User: The target is somatic embryogenesis receptor kinase 1. Here are the two sequences, each chain numbered sequentially from its first residue.
Target: MGSLSRLILSHNPLGGKIPESLGKLGNLFALELQGNGLSGEIPKEPTEAKNLGIVKLSENGLSGEIPEGILNLENLKEFDVSRNELSGKIPRYKIKLSASSFAGNPGLCGDPLAPCNN
Starting nanobody: QVQLQESGGGLVQAGGSLRLSCAASGSTDGIYLMGWYRQAPGKEREQVAGIFLGDPYNYADSVKGRFTISRDNDTVYLQMNSLKPEDTAVYYCAAARILSPSDYDNGLYWGQGTQVTVSS

Backbone model:
């Protein structure tokens, strides 16, 4: 486990939801699940995956709000949830992210996207 | 390198049971996600069930209560009870391997498939 840190399954016919227990992989650095037909919500908090630096979940059917805990991971360097069905206000985050990381989610609002109404 | 070998398929009457097995061999450390998929003629491949760190997840609605996924070491099983003709398909084993920091290869492996045929 100590030397194994990347989960790369992009562009495969996985479907279904992201397993909540993925957050228990404490050495995981890269989570790349883009283009898999995934549904449901992004797990709220990775309780043991505190070393995540790369999170790529684009081109799925993910819904709900972006968990604040993922955007505030201490080692986060790359984040992309574009082209999903996410909604709500984008949580505060520490790293520099462009609008392209969030684009293609009509229900999302807040920096770096257009301000929320309210 | 991971090789997946399915077994246990065959012909069974409706209402019957089958137990599929899939043994992973090769470089199997880091296989934390395994699962079963199926593909009926003229249809797209669909997930039947997954298992992560020994915890089953994501059963297809059409099999809930009838199928049970389990894992023992590097072998994943699918116990299929109360089989119906619509369960007829090729069943594929899948495994995902978590890679080292220097690897950028896709970590997903597939078996060759095993035929399950349920007659009425």
């Amino acid at each position: 486990m100590g030397s194994l840190s990347r989960l790369i399954l992009s562009h495969n016919p996985l479907g279904g939801k992201i397993p909540e227990s993925l957050g228990k992989l404490g050495n995981l650095f890269a989570l790349e699940l883009q283009g898999n037909g995934l549904s449901g919500e992004i797990p709220k908090e990775p309780t043991e995956a505190k070393n995540l630096g790369i999170v790529k979940l684009s081109e799925n059917g993910l819904s709900g709000e972006i968990p604040e805990g993922i955007l505030n991971l201490e080692n986060l360097k790359e984040f992309d949830v574009s082209r999903n069905e996410l909604s709500g206000k984008i949580p505060r985050y520490k790293i520099k992210l462009s609008a392209s990381s969030f684009a293609g989610n009509p229900g999302l609002c807040g920096d770096p996207l257009a301000p929320c109404n309210n | 390198q991971v090789q997946l070998q399915e077994s246990g398929g065959g012909l069974v009457q409706a209402g019957g049971s089958l137990r599929l097995s899939c043994a992973a061999s090769g470089s199997t450390d880091g296989i934390y996600l395994m699962g079963w998929y199926r593909q009926a003629p003229g249809k797209e491949r669909e997930q039947v069930a997954g298992i992560f760190l020994g915890d089953p997840y994501n059963y297809a609605d059409s099999v809930k209560g009838r199928f049970t996924i389990s894992r023992d070491n590097d072998t994943v099983y699918l116990q299929m009870n109360s089989l119906k003709p619509e369960d007829t398909a090729v069943y594929y084993c899948a495994a995902a391997r978590i890679l080292s920091p220097s690897d950028y290869d896709n970590g997903l492996y597939w078996g060759q498939g095993t035929q399950v045929t349920v007659s009425s």
Everything we say about structure or binding here comes from computed predictions, not from laboratory measurements. Take I98V and D103E together, both in CDR3. Is the candidate predicted to bind the target better with them?

Expert: Yes, better, by prediction, and both changes carry into the parent sequence. Ile98 packs against the target's Leu4, Ser5, Leu7 and Leu25; the smaller Val98 keeps only Leu4 and Ser5. Glu103 preserves the backbone hydrogen bond that Asp103 makes to the target's Arg6. Nearby, the binder's Asn106 gains a hydrogen bond to Asn12, and its Leu108 now reaches Leu14. Keeping an acidic residue near Arg6 probably helps, but the two changes aren't separated.

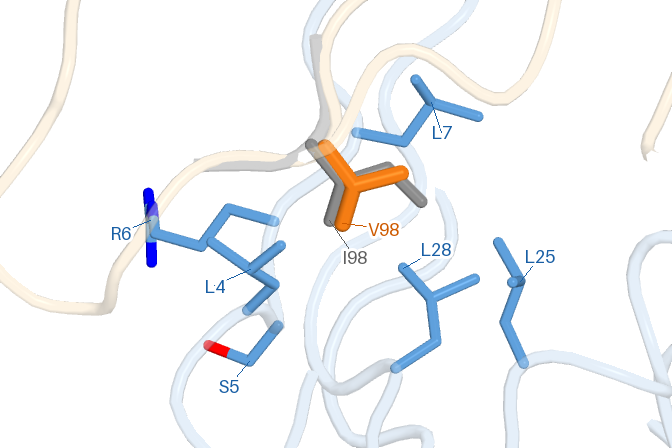
I98V in close-up, with the old side chain gray, the new one orange and target residues Leu4, Ser5, Leu7 and Leu25 among those in blue. Here and below, any dashes link polar atoms that lie close in one sampled model; only those that persist from model to model count as bonds in the text.

User: Now L33A, in CDR1. What does it do to the predicted interaction with the target?

Expert: It loosens it greatly, according to the model, so the parent sequence stays as it was. Leu33 makes only slight contact with the target's Leu9 and Pro19, and with Ala33 the prediction no longer settles on a dependable placement. Ala offers much less nonpolar surface, which may matter, though such light contacts don't explain so large a drop.

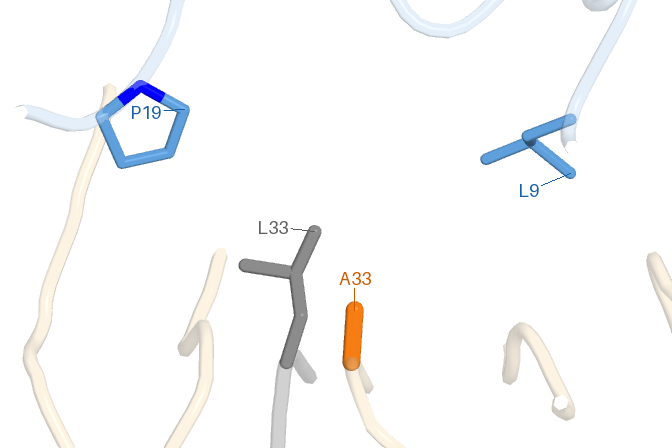
L33A in close-up, with target residues Leu9 and Pro19.

User: Next, F52H in CDR2 with S100Y in CDR3. Where does this candidate stand relative to the parent sequence in predicted binding?

Expert: Far behind it, so neither change is kept. Phe52 lies against the target's Pro19, Ser21, Leu22 and Leu25, while Ser100 only grazes Ser3 through Arg6. With His52 and Tyr100, neither residue has a reliable modelled position. A more polar ring may suit that largely nonpolar patch poorly, but Tyr100 is also much bulkier than Ser, and the pair can't be untangled.

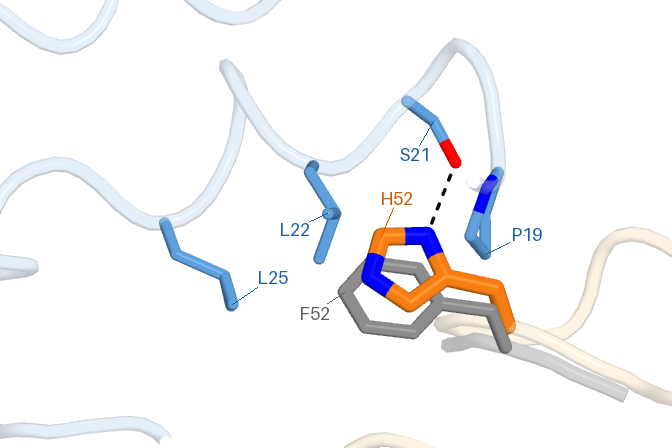
F52H in close-up, with target residues Pro19, Ser21, Leu22 and Leu25.

User: Would R97W, in CDR3, be expected to raise or lower binding to the target?

Expert: Neither; predicted binding stays about the same, and the parent sequence keeps Arg97. Arg97 has only faint contact with the target's Arg6 and Leu7, and Trp97 finds no steady partner. Elsewhere the binder's Tyr32 reaches Leu4, Leu33 reaches Leu14 and Asp55 hydrogen-bonds to Ser21, while Leu99 loses its backbone pairing with Ser5 and Arg6 and Val98 leaves Ser5. Those gains and losses may offset each other.

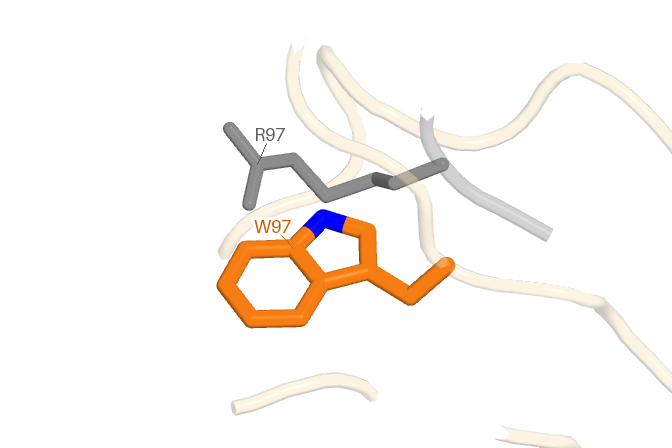
R97W in close-up, where no target residue is near enough to be drawn.

User: Which way does predicted binding move with S100F and L108Y, both in CDR3?

Expert: Sharply downward, so the parent sequence is unchanged. Ser100 sits lightly beside Ser3, Leu4, Ser5 and Arg6 of the target, and Leu108 packs on Leu9, Asn12 and Leu14. Neither Phe100 nor Tyr108 is placed with confidence. Both replacements are larger, so crowding is a possible cause, but nothing here says which one matters more.

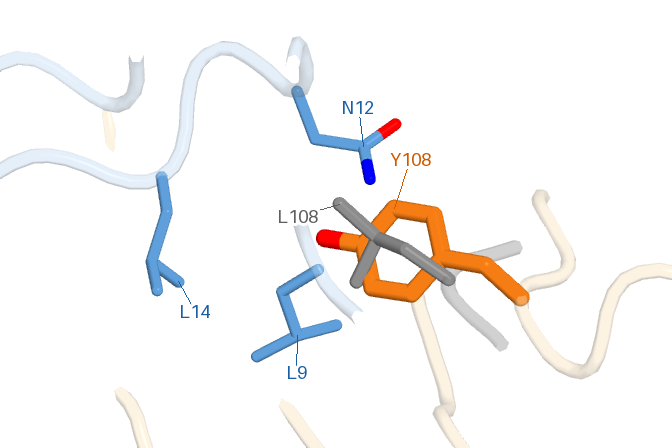
L108Y in close-up, with target residues Leu9, Asn12 and Leu14.

User: Does the model expect better binding with Y57V, in CDR2?

Expert: No, far worse, and Tyr57 stays. Its ring rests against the target's Pro19, whereas Val57 has no trustworthy predicted pose. Val lacks the broad aromatic face that suits proline, which is a likely reason for the loss.

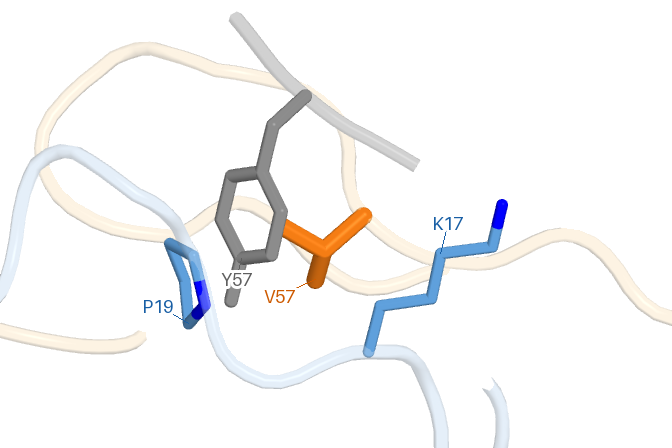
Y57V in close-up, with target residues Lys17 and Pro19.

User: What about F52K on its own? What does it do to the predicted interaction?

Expert: It loosens it greatly, and Phe52 remains in the parent sequence. Phe52 covers Pro19, Ser21, Leu22 and Leu25 on the target; Lys52 can't be placed dependably. A positive charge is probably a poor match for a patch made mostly of nonpolar side chains.

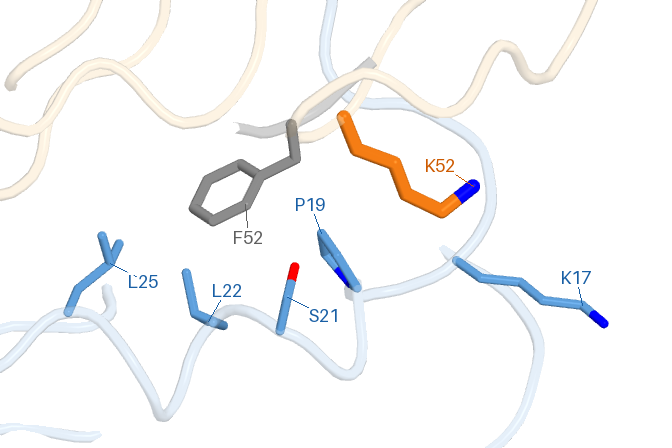
F52K in close-up, with target residues Pro19, Ser21, Leu22 and Leu25 among those drawn.

User: Where does Y32L, in CDR1, stand against the parent sequence in predicted binding?

Expert: Behind it, so Tyr32 stays for now. Yet Leu32 is modelled against the same two target residues as Tyr32, Met1 and Leu25. The contacts don't explain the loss.

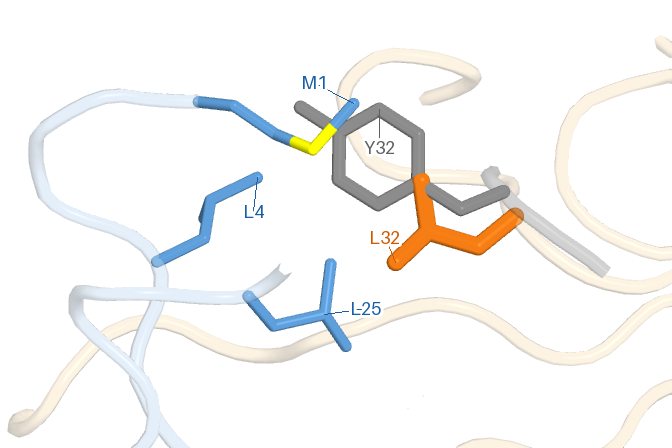
Y32L in close-up, with target residues Met1, Leu4 and Leu25.

User: Would P101L, in CDR3, be expected to raise or lower binding?

Expert: Raise it, by prediction, and Leu101 joins the parent sequence. Pro101 only brushes the target's Ser3, Ser5 and Arg6. Leu101 packs firmly on Arg6 and makes a backbone hydrogen bond to it. Leu's more flexible nonpolar side chain probably allows the closer fit.

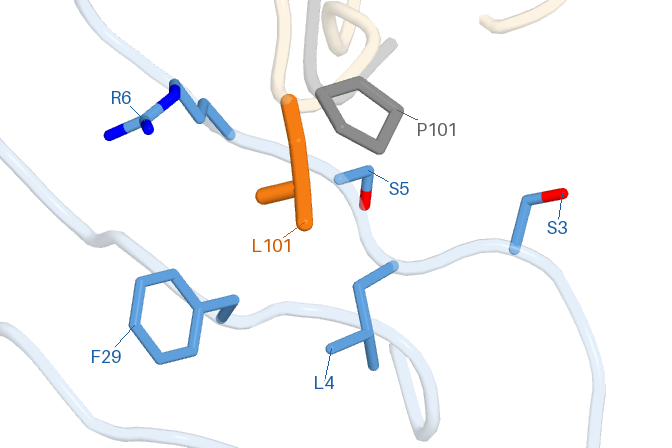
P101L in close-up, with target residues Ser3, Leu4, Ser5, Arg6 and Phe29.

User: Now F52M in CDR2, together with E103D, which restores the original Asp in CDR3. Which way does predicted binding go?

Expert: Downward, so Phe52 and Glu103 both stay. Met52 keeps all of Phe52's contacts, with Pro19, Ser21, Leu22 and Leu25 of the target, and residue 103 touches Arg6 only lightly either way. The contacts leave the drop unexplained, and the pair doesn't show which change is responsible.

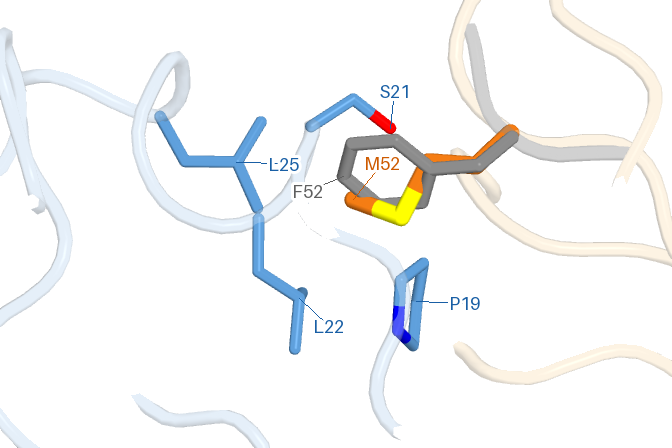
F52M in close-up, from the pairing with E103D, with target residues Pro19, Ser21, Leu22 and Leu25.

User: Does the candidate bind better, by prediction, with Y32K in CDR1 and L99V in CDR3?

Expert: Yes, better, and both changes enter the parent sequence. Lys32 still packs on the target's Leu25. Val99 keeps the backbone pairing with Arg6 but moves its packing from Ile8 to Arg6. Elsewhere the binder's Gln47 reaches Gly16, Trp110 reaches Leu14 and Leu101 pairs with Leu4 through the backbone, while Asn58 leaves Gly16. These added contacts may account for the gain, but it can't be assigned to either change.

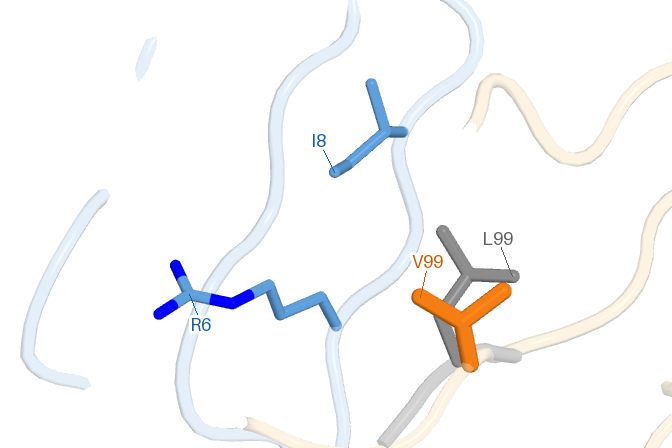
L99V in close-up, with target residues Arg6 and Ile8.

User: With that parent sequence, what does F52M alone do to the predicted interaction?

Expert: It tightens it, and Met52 is carried forward. Met52 holds the same four target residues as Phe52: Pro19, Ser21, Leu22 and Leu25. Around it, the side chain of Asn58 gains a hydrogen bond to the backbone of Lys17, Leu101 adds Ser5, and Trp110 shifts from Leu14 to Pro13. Gln47 loses Gly16, and Leu101 loses its backbone pairing with Leu4. Met is nonpolar and flexible, which probably suits this patch.

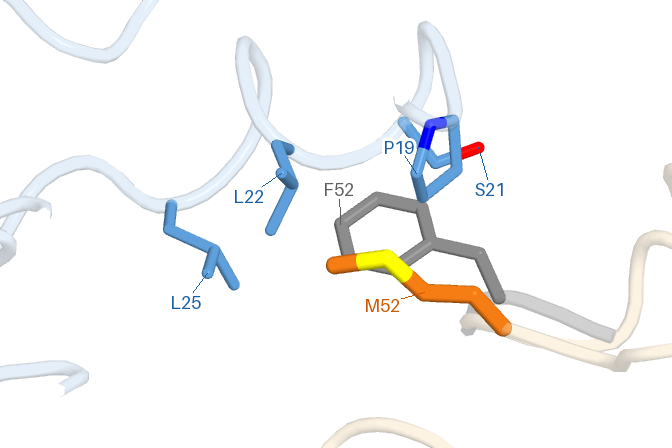
F52M in close-up, as a single change, with target residues Pro19, Ser21, Leu22 and Leu25.

User: Where would D55N in CDR2 plus A96L in CDR3 stand?

Expert: Far behind the parent sequence in predicted binding, so both are dropped. Asp55 lies loosely near the target's Ser21 and Lys24; Asn55 actually gains a hydrogen bond to Ser21. Leu96 packs on Leu7 where Ala96 packs on Leu9. Meanwhile Leu53 loses Lys24, Val98 loses Arg6, and Glu103 loses its backbone hydrogen bond to Arg6. Losing Asp55's negative charge near Lys24 may hurt, but the larger residue at 96 could equally be to blame.

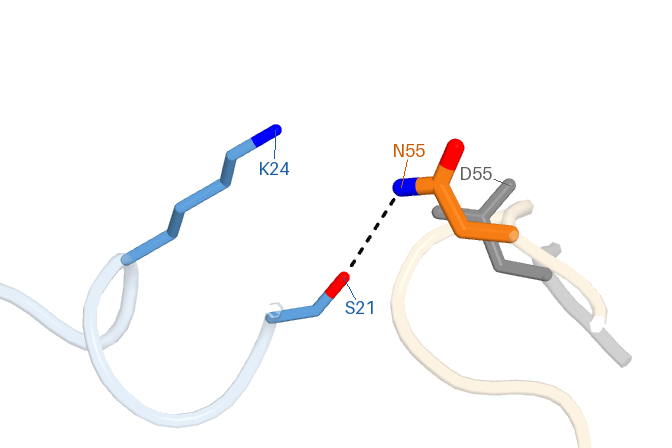
D55N in close-up, with target residues Ser21 and Lys24.

User: Would L101V and N106Q, both in CDR3, raise or lower binding?

Expert: Neither, most likely; predicted binding is about level, and the parent sequence keeps Leu101 and Asn106. Val101 gives up packing on the target's Ser5 and Arg6 but keeps Leu4, Phe29 and the backbone hydrogen bond to Arg6, and adds a backbone pairing with Leu4. Gln106 still hydrogen-bonds to Asn12 and the backbone of Ser10, while its packing moves from Leu9 to Ile8. Both replacements resemble the originals chemically, which fits the small effect.

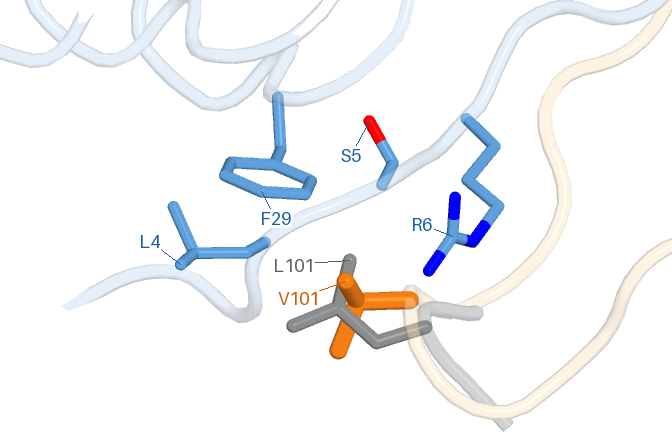
L101V in close-up, with target residues Leu4, Ser5, Arg6 and Phe29.

User: Which direction does predicted binding take with A96V and V98D, again in CDR3?

Expert: Steeply downward, so neither is kept. Val96 holds the target's Leu9 and adds Leu7. Val98 packs on Ser5, Arg6 and Leu7, but Asp98 keeps only Ser5, with a new hydrogen bond to it. A charged side chain is probably a poor substitute for a nonpolar one beside Leu7, though the change at 96 may contribute.

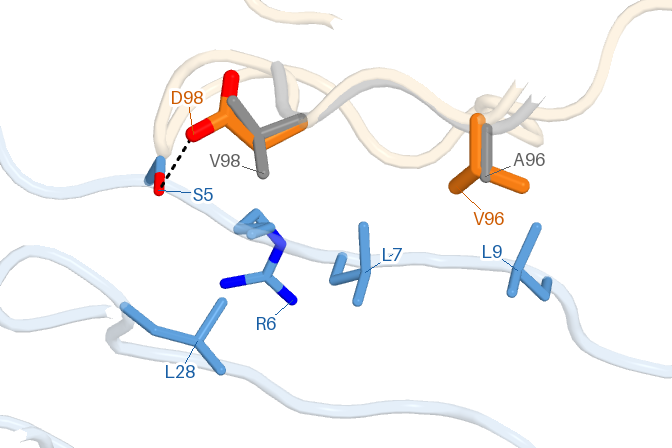
V98D and A96V in close-up, with target residues Ser5, Arg6, Leu7 and Leu9 among those drawn.

User: Is the candidate predicted to bind better with R97Y and Y104H, also in CDR3?

Expert: No, worse, and the parent sequence stands. Tyr97 touches the target's Arg6 and Leu7 as faintly as Arg97 does. His104 still packs on Arg6 but loses the hydrogen bond Tyr104 makes to it, and the binder's Leu101 no longer packs there. The lost hydrogen bond is a plausible cause, though the pair leaves that unproven.

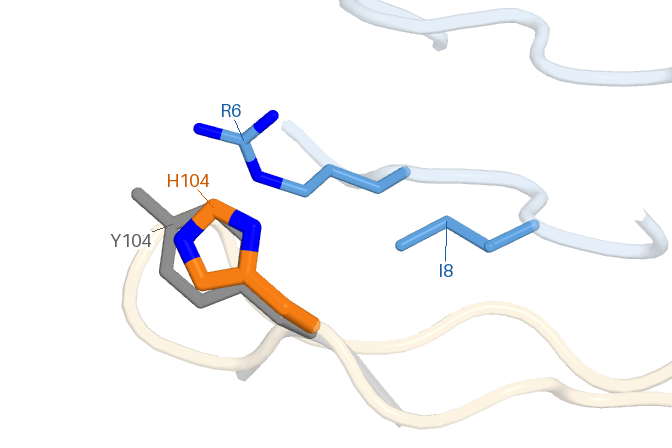
Y104H in close-up, with target residues Arg6 and Ile8.

User: And D55L in CDR2 with L101I in CDR3? What do they do to the predicted interaction?

Expert: They loosen it greatly, so both are rejected. Asp55 sits lightly by the target's Ser21 and Lys24; Leu101 packs on Leu4, Ser5, Arg6 and Phe29 and has its backbone hydrogen bond to Arg6. Neither Leu55 nor Ile101 gets a dependable position. Leu55 removes a negative charge near Lys24, a possible reason, but the two changes aren't separated.

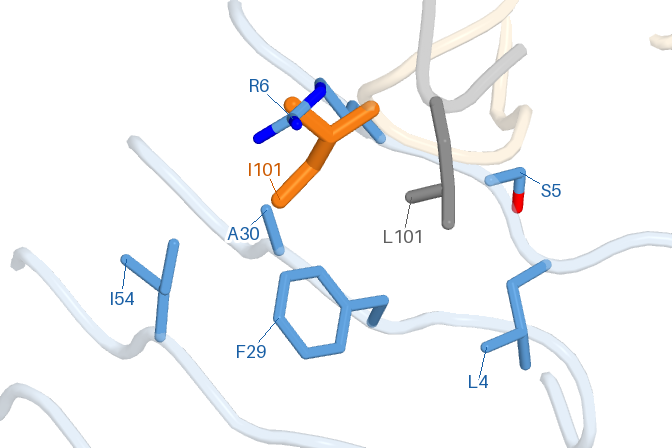
L101I in close-up, laid onto the earlier design's pose, with target residues Leu4, Ser5, Arg6 and Phe29 among those drawn.

User: So which design ends up best, and what does this target want from a binder?

Expert: The best is the parent sequence with Y32K, F52M, I98V, L99V, P101L and D103E, predicted to bind far better than the starting nanobody.
Final design: QVQLQESGGGLVQAGGSLRLSCAASGSTDGIKLMGWYRQAPGKEREQVAGIMLGDPYNYADSVKGRFTISRDNDTVYLQMNSLKPEDTAVYYCAAARVVSLSEYDNGLYWGQGTQVTVSS

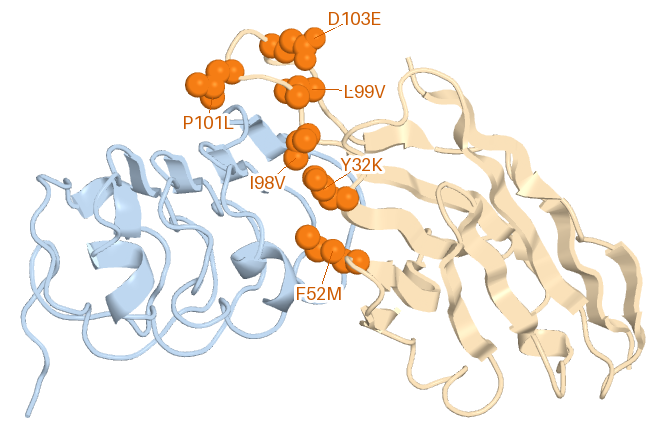
The whole final complex, with the target pale blue, the binder pale orange and the side chains that differ from the start shown as orange spheres.

The predictions favor a nonpolar CDR2 surface against the target's Pro19, Leu22 and Leu25. Position 52 wants Met or Phe; Lys fails there alone, and His fails in a pair. Position 57 wants Tyr against Pro19, and Leu33 should keep its bulk. Asp55 is best left near Lys24, since both pairs that replace it do badly.

CDR3 carries the other half, along the target's Leu4 to Asn12. Val suits 98 and 99, with 99 also pairing with Arg6 through its backbone. Leu at 101 improves on Pro, and Val looks tolerable. Tyr104 and an acidic residue at 103, with Glu the safer choice, appear to suit Arg6. Asn106, or perhaps Gln, supplies hydrogen bonds to Ser10 and Asn12, and Leu108 adds nonpolar packing on Leu14.

What to avoid is charge in the nonpolar patches and, more tentatively, bulk at 96 and 100, where larger residues appear only in losing pairs. Position 97 matters less: Trp is neutral there. At 32, Lys is accepted alongside L99V while Leu is not, for reasons the contacts don't reveal.